The binder covers a largely helical, water-repelling patch on the DNA-binding domain of EutR, a transcriptional activator from Salmonella typhimurium. All structures and effects described here come from computation, not from experiment.

Target sequence: SRAREYVLENMSEPLTVLDLCNQLHVSRRTLQNAFHAILGIGPNAWLKRIRLNAVRRELISPWSQSATVKDAAMQWGFWHLGQFATDYQQLFAEKPSLTLHQ

Starting binder, a 70-residue minibinder: DDDDDDFDDDKKRLKSIRSKFDELLISGDGKKAEKLIKEVLEFAKNGSPKFKKDAYIIVKIMRIWIKLLQ

The predicted pose of the binder on its target:
Amino acid sequence: SRAREYVLENMSEPLTVLDLCNQLHVSRRTLQNAFHAILGIGPNAWLKRIRLNAVRRELISPWSQSATVKDAAMQWGFWHLGQFATDYQQLFAEKPSLTLHQ
Amino acid sequence: DDDDDDFDDDKKRLKSIRSKFDELLISGDGKKAEKLIKEVLEFAKNGSPKFKKDAYIIVKIMRIWIKLLQ
Repeated sequence: SRAREYVLENMSEPLTVLDLCNQLHVSRRTLQNAFHAILGIGPNAWLKRIRLNAVRRELISPWSQSATVKDAAMQWGFWHLGQFATDYQQLFAEKPSLTLHQ
Repeated sequence: DDDDDDFDDDKKRLKSIRSKFDELLISGDGKKAEKLIKEVLEFAKNGSPKFKKDAYIIVKIMRIWIKLLQ
């Protein structure tokens, strides 16, 4: 939707744990405890995976403005491309270059 | 016949929630996200009271997430 697109486009800096704490009026410790107790991962790990999904959607889209894996990754806040590729492959079981060139 | 029957029930519910959450992190499917919110909310209402606050916090987080997925 347009609202989702605006949020994603305005996140040149990723949505942070602090942003979530402010919206929910809870401390960082409270948020971390809730994530670990219920979901078994931390809030930073969740936010990273949201960004990896955004990169994947861009790589699949024929309407994407990004021409390369590097451009898409950097757009979503991944500056260390080696680590990005490792994290991407762990989540999606394929390299980002394969996603782009299928 | 064990005093920790509630603990075992909590473990089973949390395992199911976490498995579905892992799948959702890959798919990004909004319909699955709505179903999982209902499961976490049910756990908050009917699970052990020690998880009640944490589960309600996660429901709120997931409602934010669903809006981003749409």

The binder's first and third helices supply most of the contacts. Every substitution is in the binder, and each mutant is compared with the baseline, the best design up to that point.

## Position 65

What does W65Y do in helix 3, where the tryptophan rests against target W46 and I50?

Prediction: The substitution is advantageous and enters the baseline. Tyrosine keeps both partners, so the contacts alone do not explain the gain. Its smaller ring may fit this hydrophobic spot more comfortably.

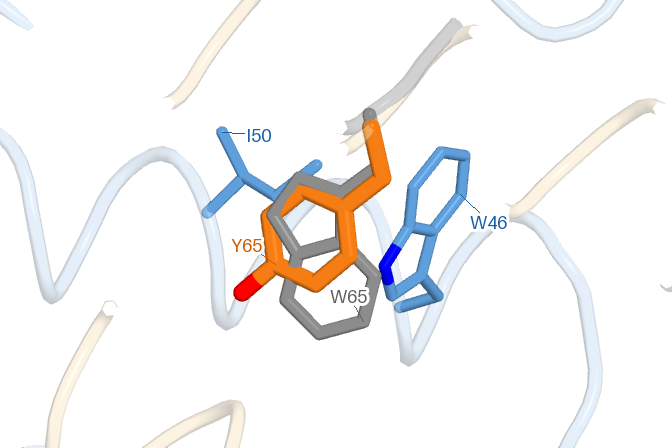
W65Y beside target W46 and I50, with the old side chain gray, the new one orange and target residues blue. Here and below, any dashes link polar atoms that lie close in one sampled model; the discussion ignores those that don't recur across predictions.

## Position 25

In helix 1, L25 lies against target R49 and hydrogen-bonds through its backbone to N53. How does L25F fare?

Prediction: It ranks worse and is dropped. Phenylalanine keeps those contacts and adds target W46, but the rigid ring may fit less well than leucine.

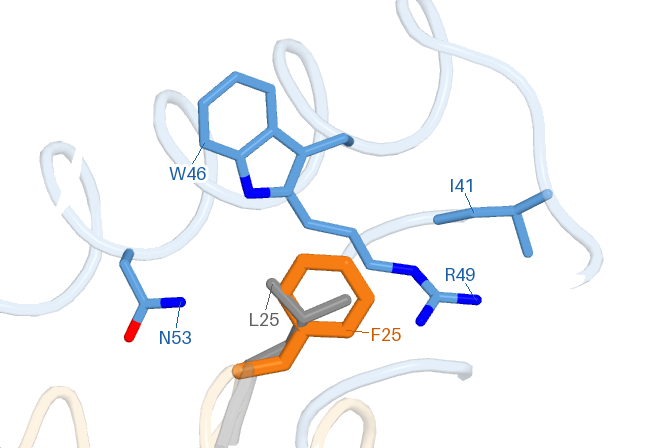
L25F with target I41, W46, R49 and N53.

## Positions 61, 64 and 65

What if I61V, I64K and Y65W are combined in helix 3? I61 touches target L20, L24, L31, F35 and W46, I64 grazes L15, L20, Q23 and L24, and Y65 meets W46 and I50.

Prediction: Predicted affinity is lower, so the baseline stays. Valine retains only target F35 and W46, lysine lies against Q23 and L24, and tryptophan keeps tyrosine's partners. Undoing W65Y probably contributes to the loss.

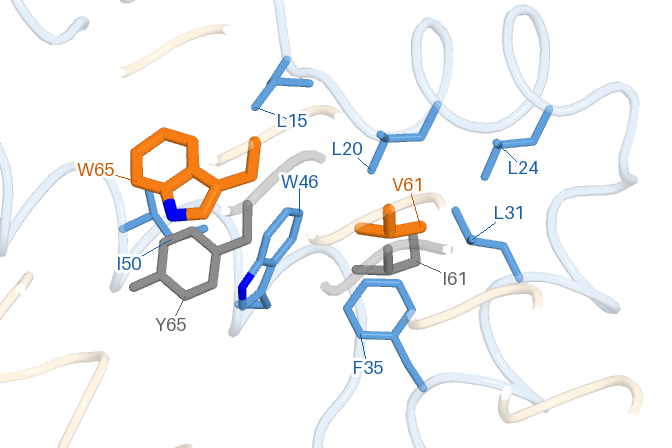
I61V and Y65W near target L20, F35, W46 and I50.

## Positions 17, 43 and 65

I17 brushes target I38 and L39, F43 in helix 2 rests on I38, and Y65 covers W46 and I50. What follows from I17F, F43L and Y65K?

Prediction: The combination is damaging and is discarded. F17 settles on target L39, but L43 has no lasting contact. K65 keeps target W46 and hydrogen-bonds to the P14 backbone while leaving I50. Reduced hydrophobic cover is a plausible cause.

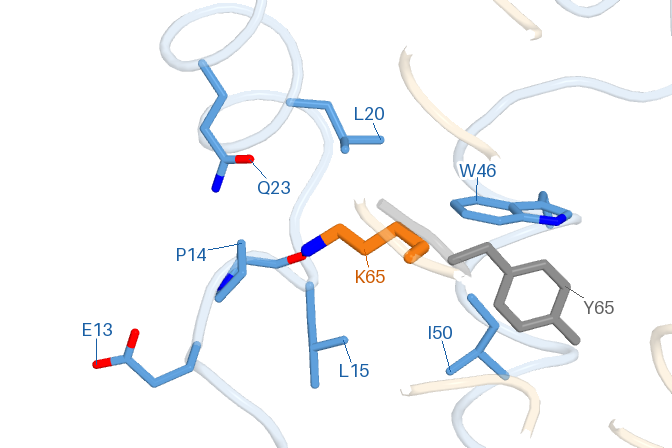
Y65K near target P14, W46 and I50.

## Positions 21, 61 and 68

How do F21N, I61V and L68E perform together? F21 contacts target L39, I41 and W46, I61 sits among L20, L24, L31, F35 and W46, and L68 touches L15.

Prediction: This mutant ranks better, and all three substitutions join the baseline. N21 keeps target L39 and hydrogen-bonds to W46, V61 holds L20, F35 and W46, and E68 stays on L15. Binder L25 and M62 now also reach target W46, and binder I64 rests on L15. Smaller side chains may let the helices settle around the tryptophan, though no single substitution can take the credit.

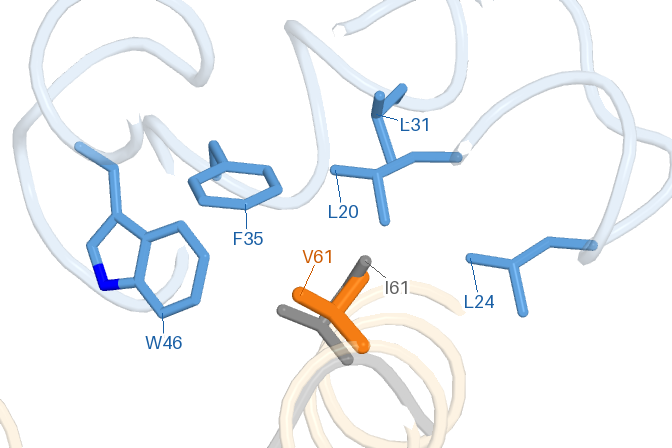
I61V among target L20, L24, L31, F35 and W46.

## Position 32

Does K32V matter in helix 2, where the lysine makes no lasting target contact?

Prediction: It is tolerated, with no real gain, and is not kept. Binder M62 picks up target L39, but the valine itself stays off the interface, which probably explains the indifference.

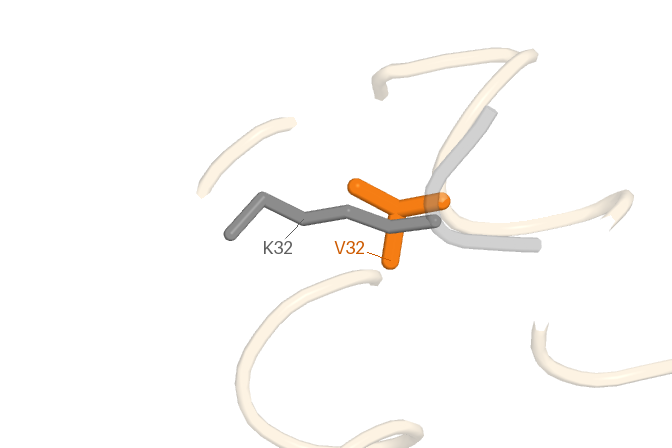
K32V, with no target residue close enough to draw.

## Position 15

K15 in helix 1 also lacks a steady partner on the target. What comes of K15A?

Prediction: The ranking is essentially unchanged, as is the baseline. Alanine makes no stable contact either, suggesting that the interface does not need this charge.

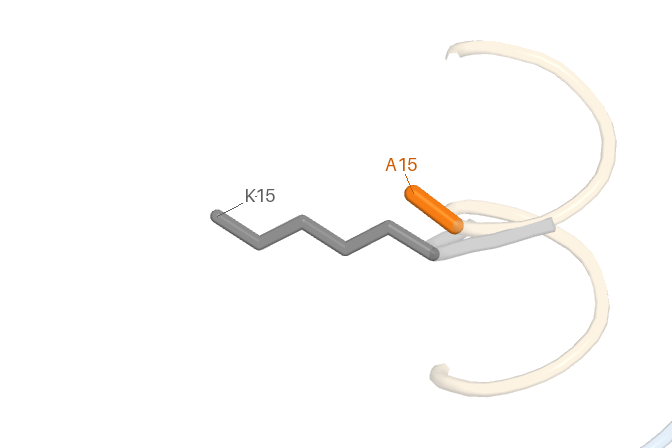
K15A, with no target residue in drawing range.

## Positions 25, 43 and 54

What is the effect of L25Y, F43L and D54E? L25 now lies on target W46, R49 and I50 and bonds to N53, F43 touches I38, and D54 in helix 3 meets A34, A37 and I38.

Prediction: The mutant ranks far worse and is set aside. Y25 loses the backbone bond, L43 leaves the target, and E54 keeps only target A34. Binder V40 gains target I38, but binder A55 loses it and binder I26 loses L91. The longer side chains at 25 and 54 may unseat the binder.

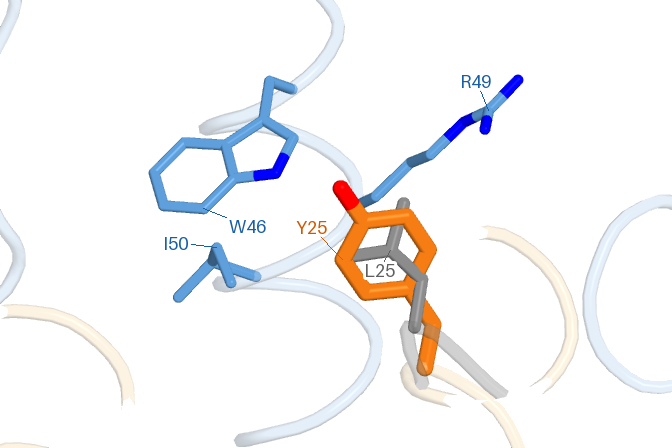
L25Y against target W46, R49 and I50.

## Positions 26, 27 and 70

I26 touches target L91 and bonds through its backbone to N53, S27 skims N53, and the terminal Q70 has no steady partner. Where do I26M, S27H and Q70R lead?

Prediction: Predicted affinity falls, and none is retained. M26 keeps isoleucine's contacts and adds target F92, H27 only skims N53, and R70 remains free. These contacts offer no clear reason for the decline.

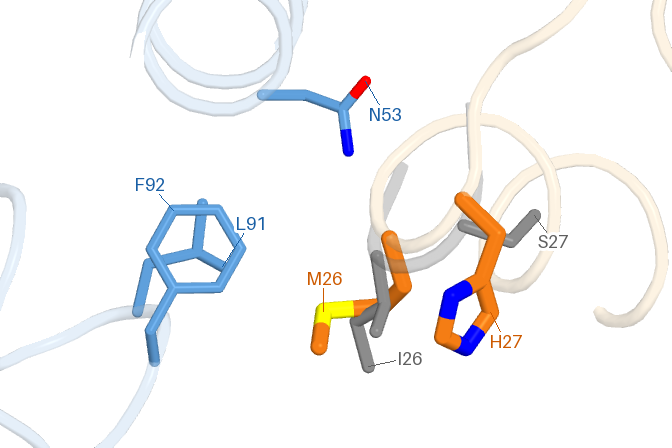
I26M and S27H near target N53, L91 and F92.

## Positions 21, 26 and 64

What happens with N21D, I26R and I64Q? N21 touches target L39 and bonds to W46, I26 engages N53 and L91, and I64 lies across L15, L20, Q23 and L24.

Prediction: The set is damaging and goes no further. D21 preserves asparagine's contacts, R26 loses the bond to target N53, and Q64 keeps only Q23. Binder E68 also leaves target L15. Polar replacements probably serve these leucine-rich surfaces poorly.

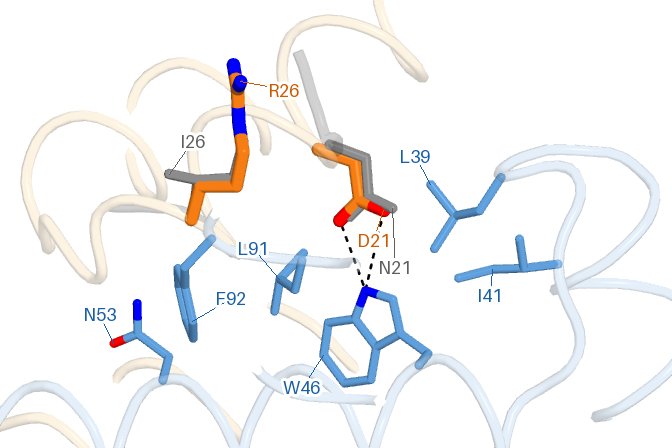
I26R and N21D near target L39, W46, N53 and L91.

## Positions 25, 27 and 54

L25 spans target W46, R49, I50 and N53, S27 grazes N53, and D54 sits over A34, A37 and I38. How do L25A, S27F and D54E compare?

Prediction: They rank worse than the baseline, which stands. A25 gives up target W46 and I50, F27 merely brushes N53 and R57, and E54 keeps aspartate's partners. Binder I26 loses target L91. A new salt bridge from binder D22 to target R49 apparently cannot offset the thinner packing.

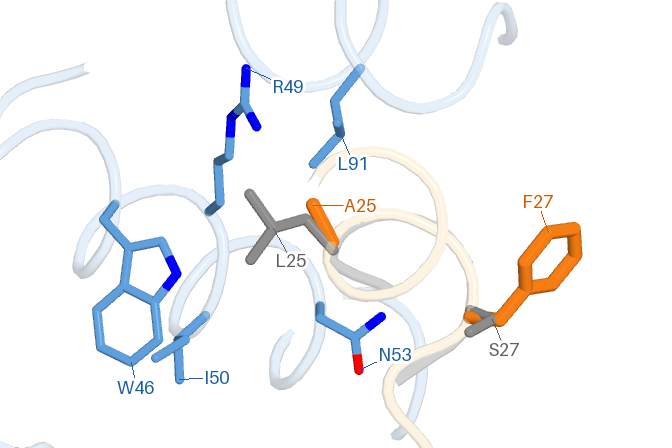
L25A and S27F near target W46, R49, I50 and N53.

## Position 26

What does I26V change at the end of helix 1, where isoleucine touches target L91 and bonds to N53?

Prediction: Valine is tolerated, ranking about level, and is not adopted. Both interactions survive, so a shorter branched side chain seems sufficient.

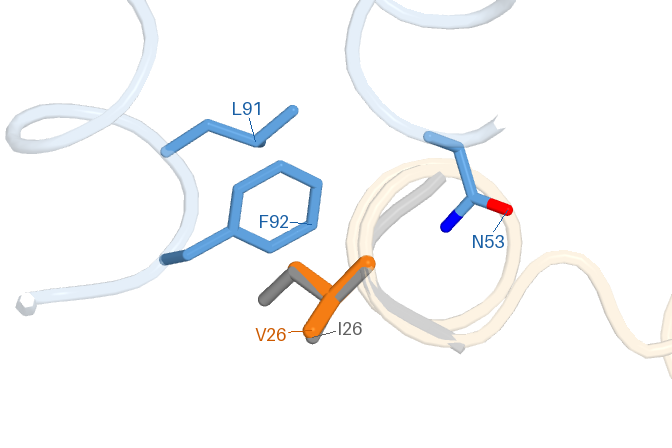
I26V beside target N53, L91 and F92.

## Positions 18, 25 and 51

R18 hydrogen-bonds to the backbone of target H36, A37 and I38 and lies along I38, L39 and G40. L25 engages target W46, R49, I50 and N53, and F51 covers A37 and I38. What do R18D, L25F and F51S do?

Prediction: Modelled affinity is lower, and the baseline holds. D18 and S51 make only glancing contact, while F25 adds target I41. Binder N21 loses target L39 and W46, and binder I26 loses its bond to N53. Aspartate cannot donate arginine's side-chain hydrogen bonds, a likely cost, but L25F also ranks worse alone.

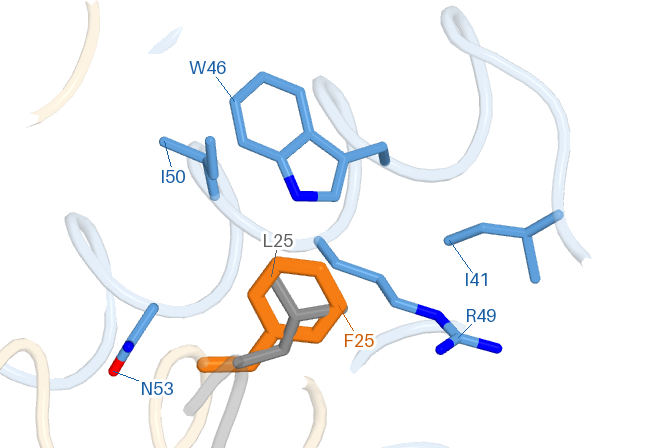
L25F among target I41, W46, R49, I50 and N53.

## Position 55

In helix 3, A55 touches target I38. What is the outcome of A55I?

Prediction: The effect is neutral, and alanine stays. Isoleucine meets the same target residue and binder M62 gains L39, so there appears to be room for extra bulk but little reward.

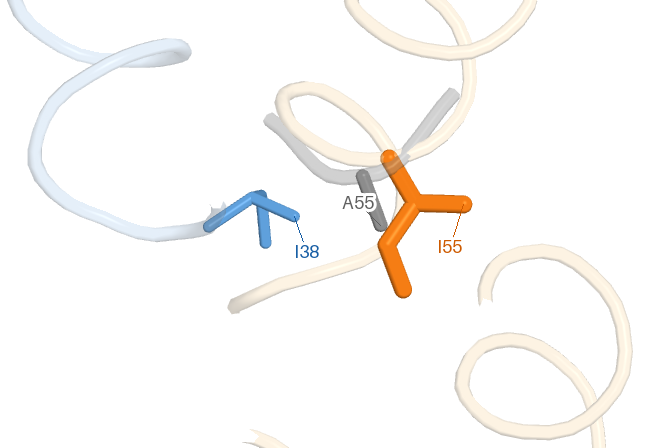
A55I next to target I38.

## Positions 17, 54 and 57

How does a mutant with I17Q, D54N and I57L rank? I17 brushes target I38 and L39, D54 meets A34, A37 and I38, and I57 touches A34.

Prediction: It ranks much worse and is abandoned. Q17 loses contact, N54 keeps aspartate's partners, and L57 adds target L24, V26 and L31. Binder L14 leaves target I38, while binder R18 loses its bonds to H36 and A37 and approaches the like-charged R49. That disruption may outweigh the added packing and a salt bridge from binder D22 to target R49.

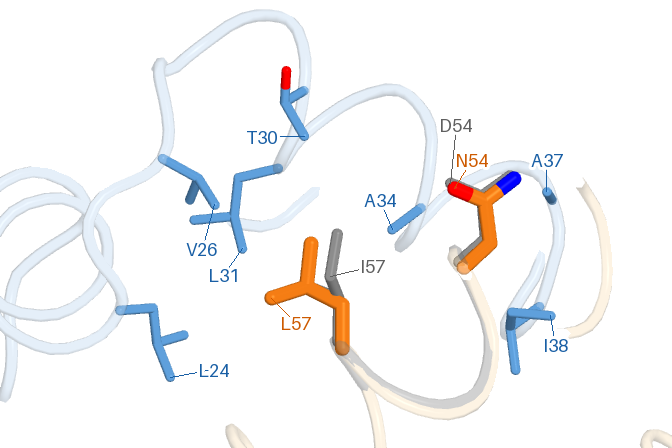
I57L and D54N near target L24, L31, A34, A37 and I38.

## Positions 26, 64 and 65

I26 engages target N53 and L91, I64 covers L15, L20, Q23 and L24, and Y65 rests on W46 and I50. What results from I26L, I64P and Y65Q?

Prediction: Together they are damaging and are not carried forward. L26 only grazes the target, P64 has no stable contact, and Q65 trades target I50 for L47. Binder R18 and A55 also stop packing against target I38. Proline may distort helix 3, though its effect is not isolated.

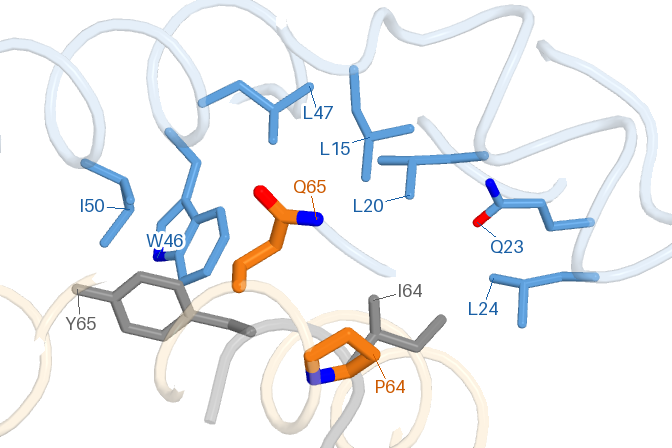
Y65Q and I64P near target L15, L20, W46, L47 and I50.

## What the predictions favor

The best design carries F21N, I61V, W65Y and L68E. It ranks far better than the start, and its interface is modelled with confidence.

Final binder: DDDDDDFDDDKKRLKSIRSKNDELLISGDGKKAEKLIKEVLEFAKNGSPKFKKDAYIIVKVMRIYIKELQ

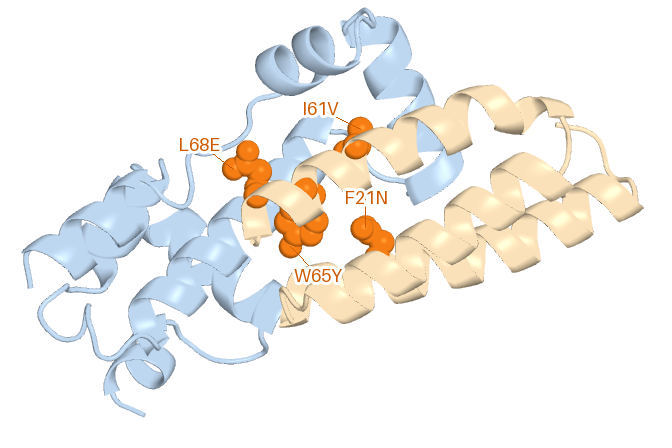
The final complex, with the target pale blue, the binder pale orange and side chains differing from the start as orange spheres.

The predictions favor close, moderately sized packing around target W46 and I50, with leucine at binder position 25 and tyrosine at 65. Asparagine at 21, a hydrogen-bond partner for target W46, and valine at 61 are favored as a set with glutamate at 68.

Target A34 to L39 forms the other main anchor. There, binder R18 bonds to the backbone, hydrophobic L14, F43, F51 and I58 surround target I38, and the short D54 lies over the alanines. At the edges, branched hydrophobic side chains suit the site: isoleucine or valine at 26 for target L91, and isoleucine at 64 for L15, L20 and L24.

Binder positions 15, 32 and 55 accept the substitutions tried. Phenylalanine at 25 and tryptophan at 65 are disfavored individually. Evidence from combined substitutions also argues against replacing R18 or D54, shrinking 25, 43 or 51, and putting polar residues or proline at 64. Extra contacts alone do not ensure higher predicted affinity.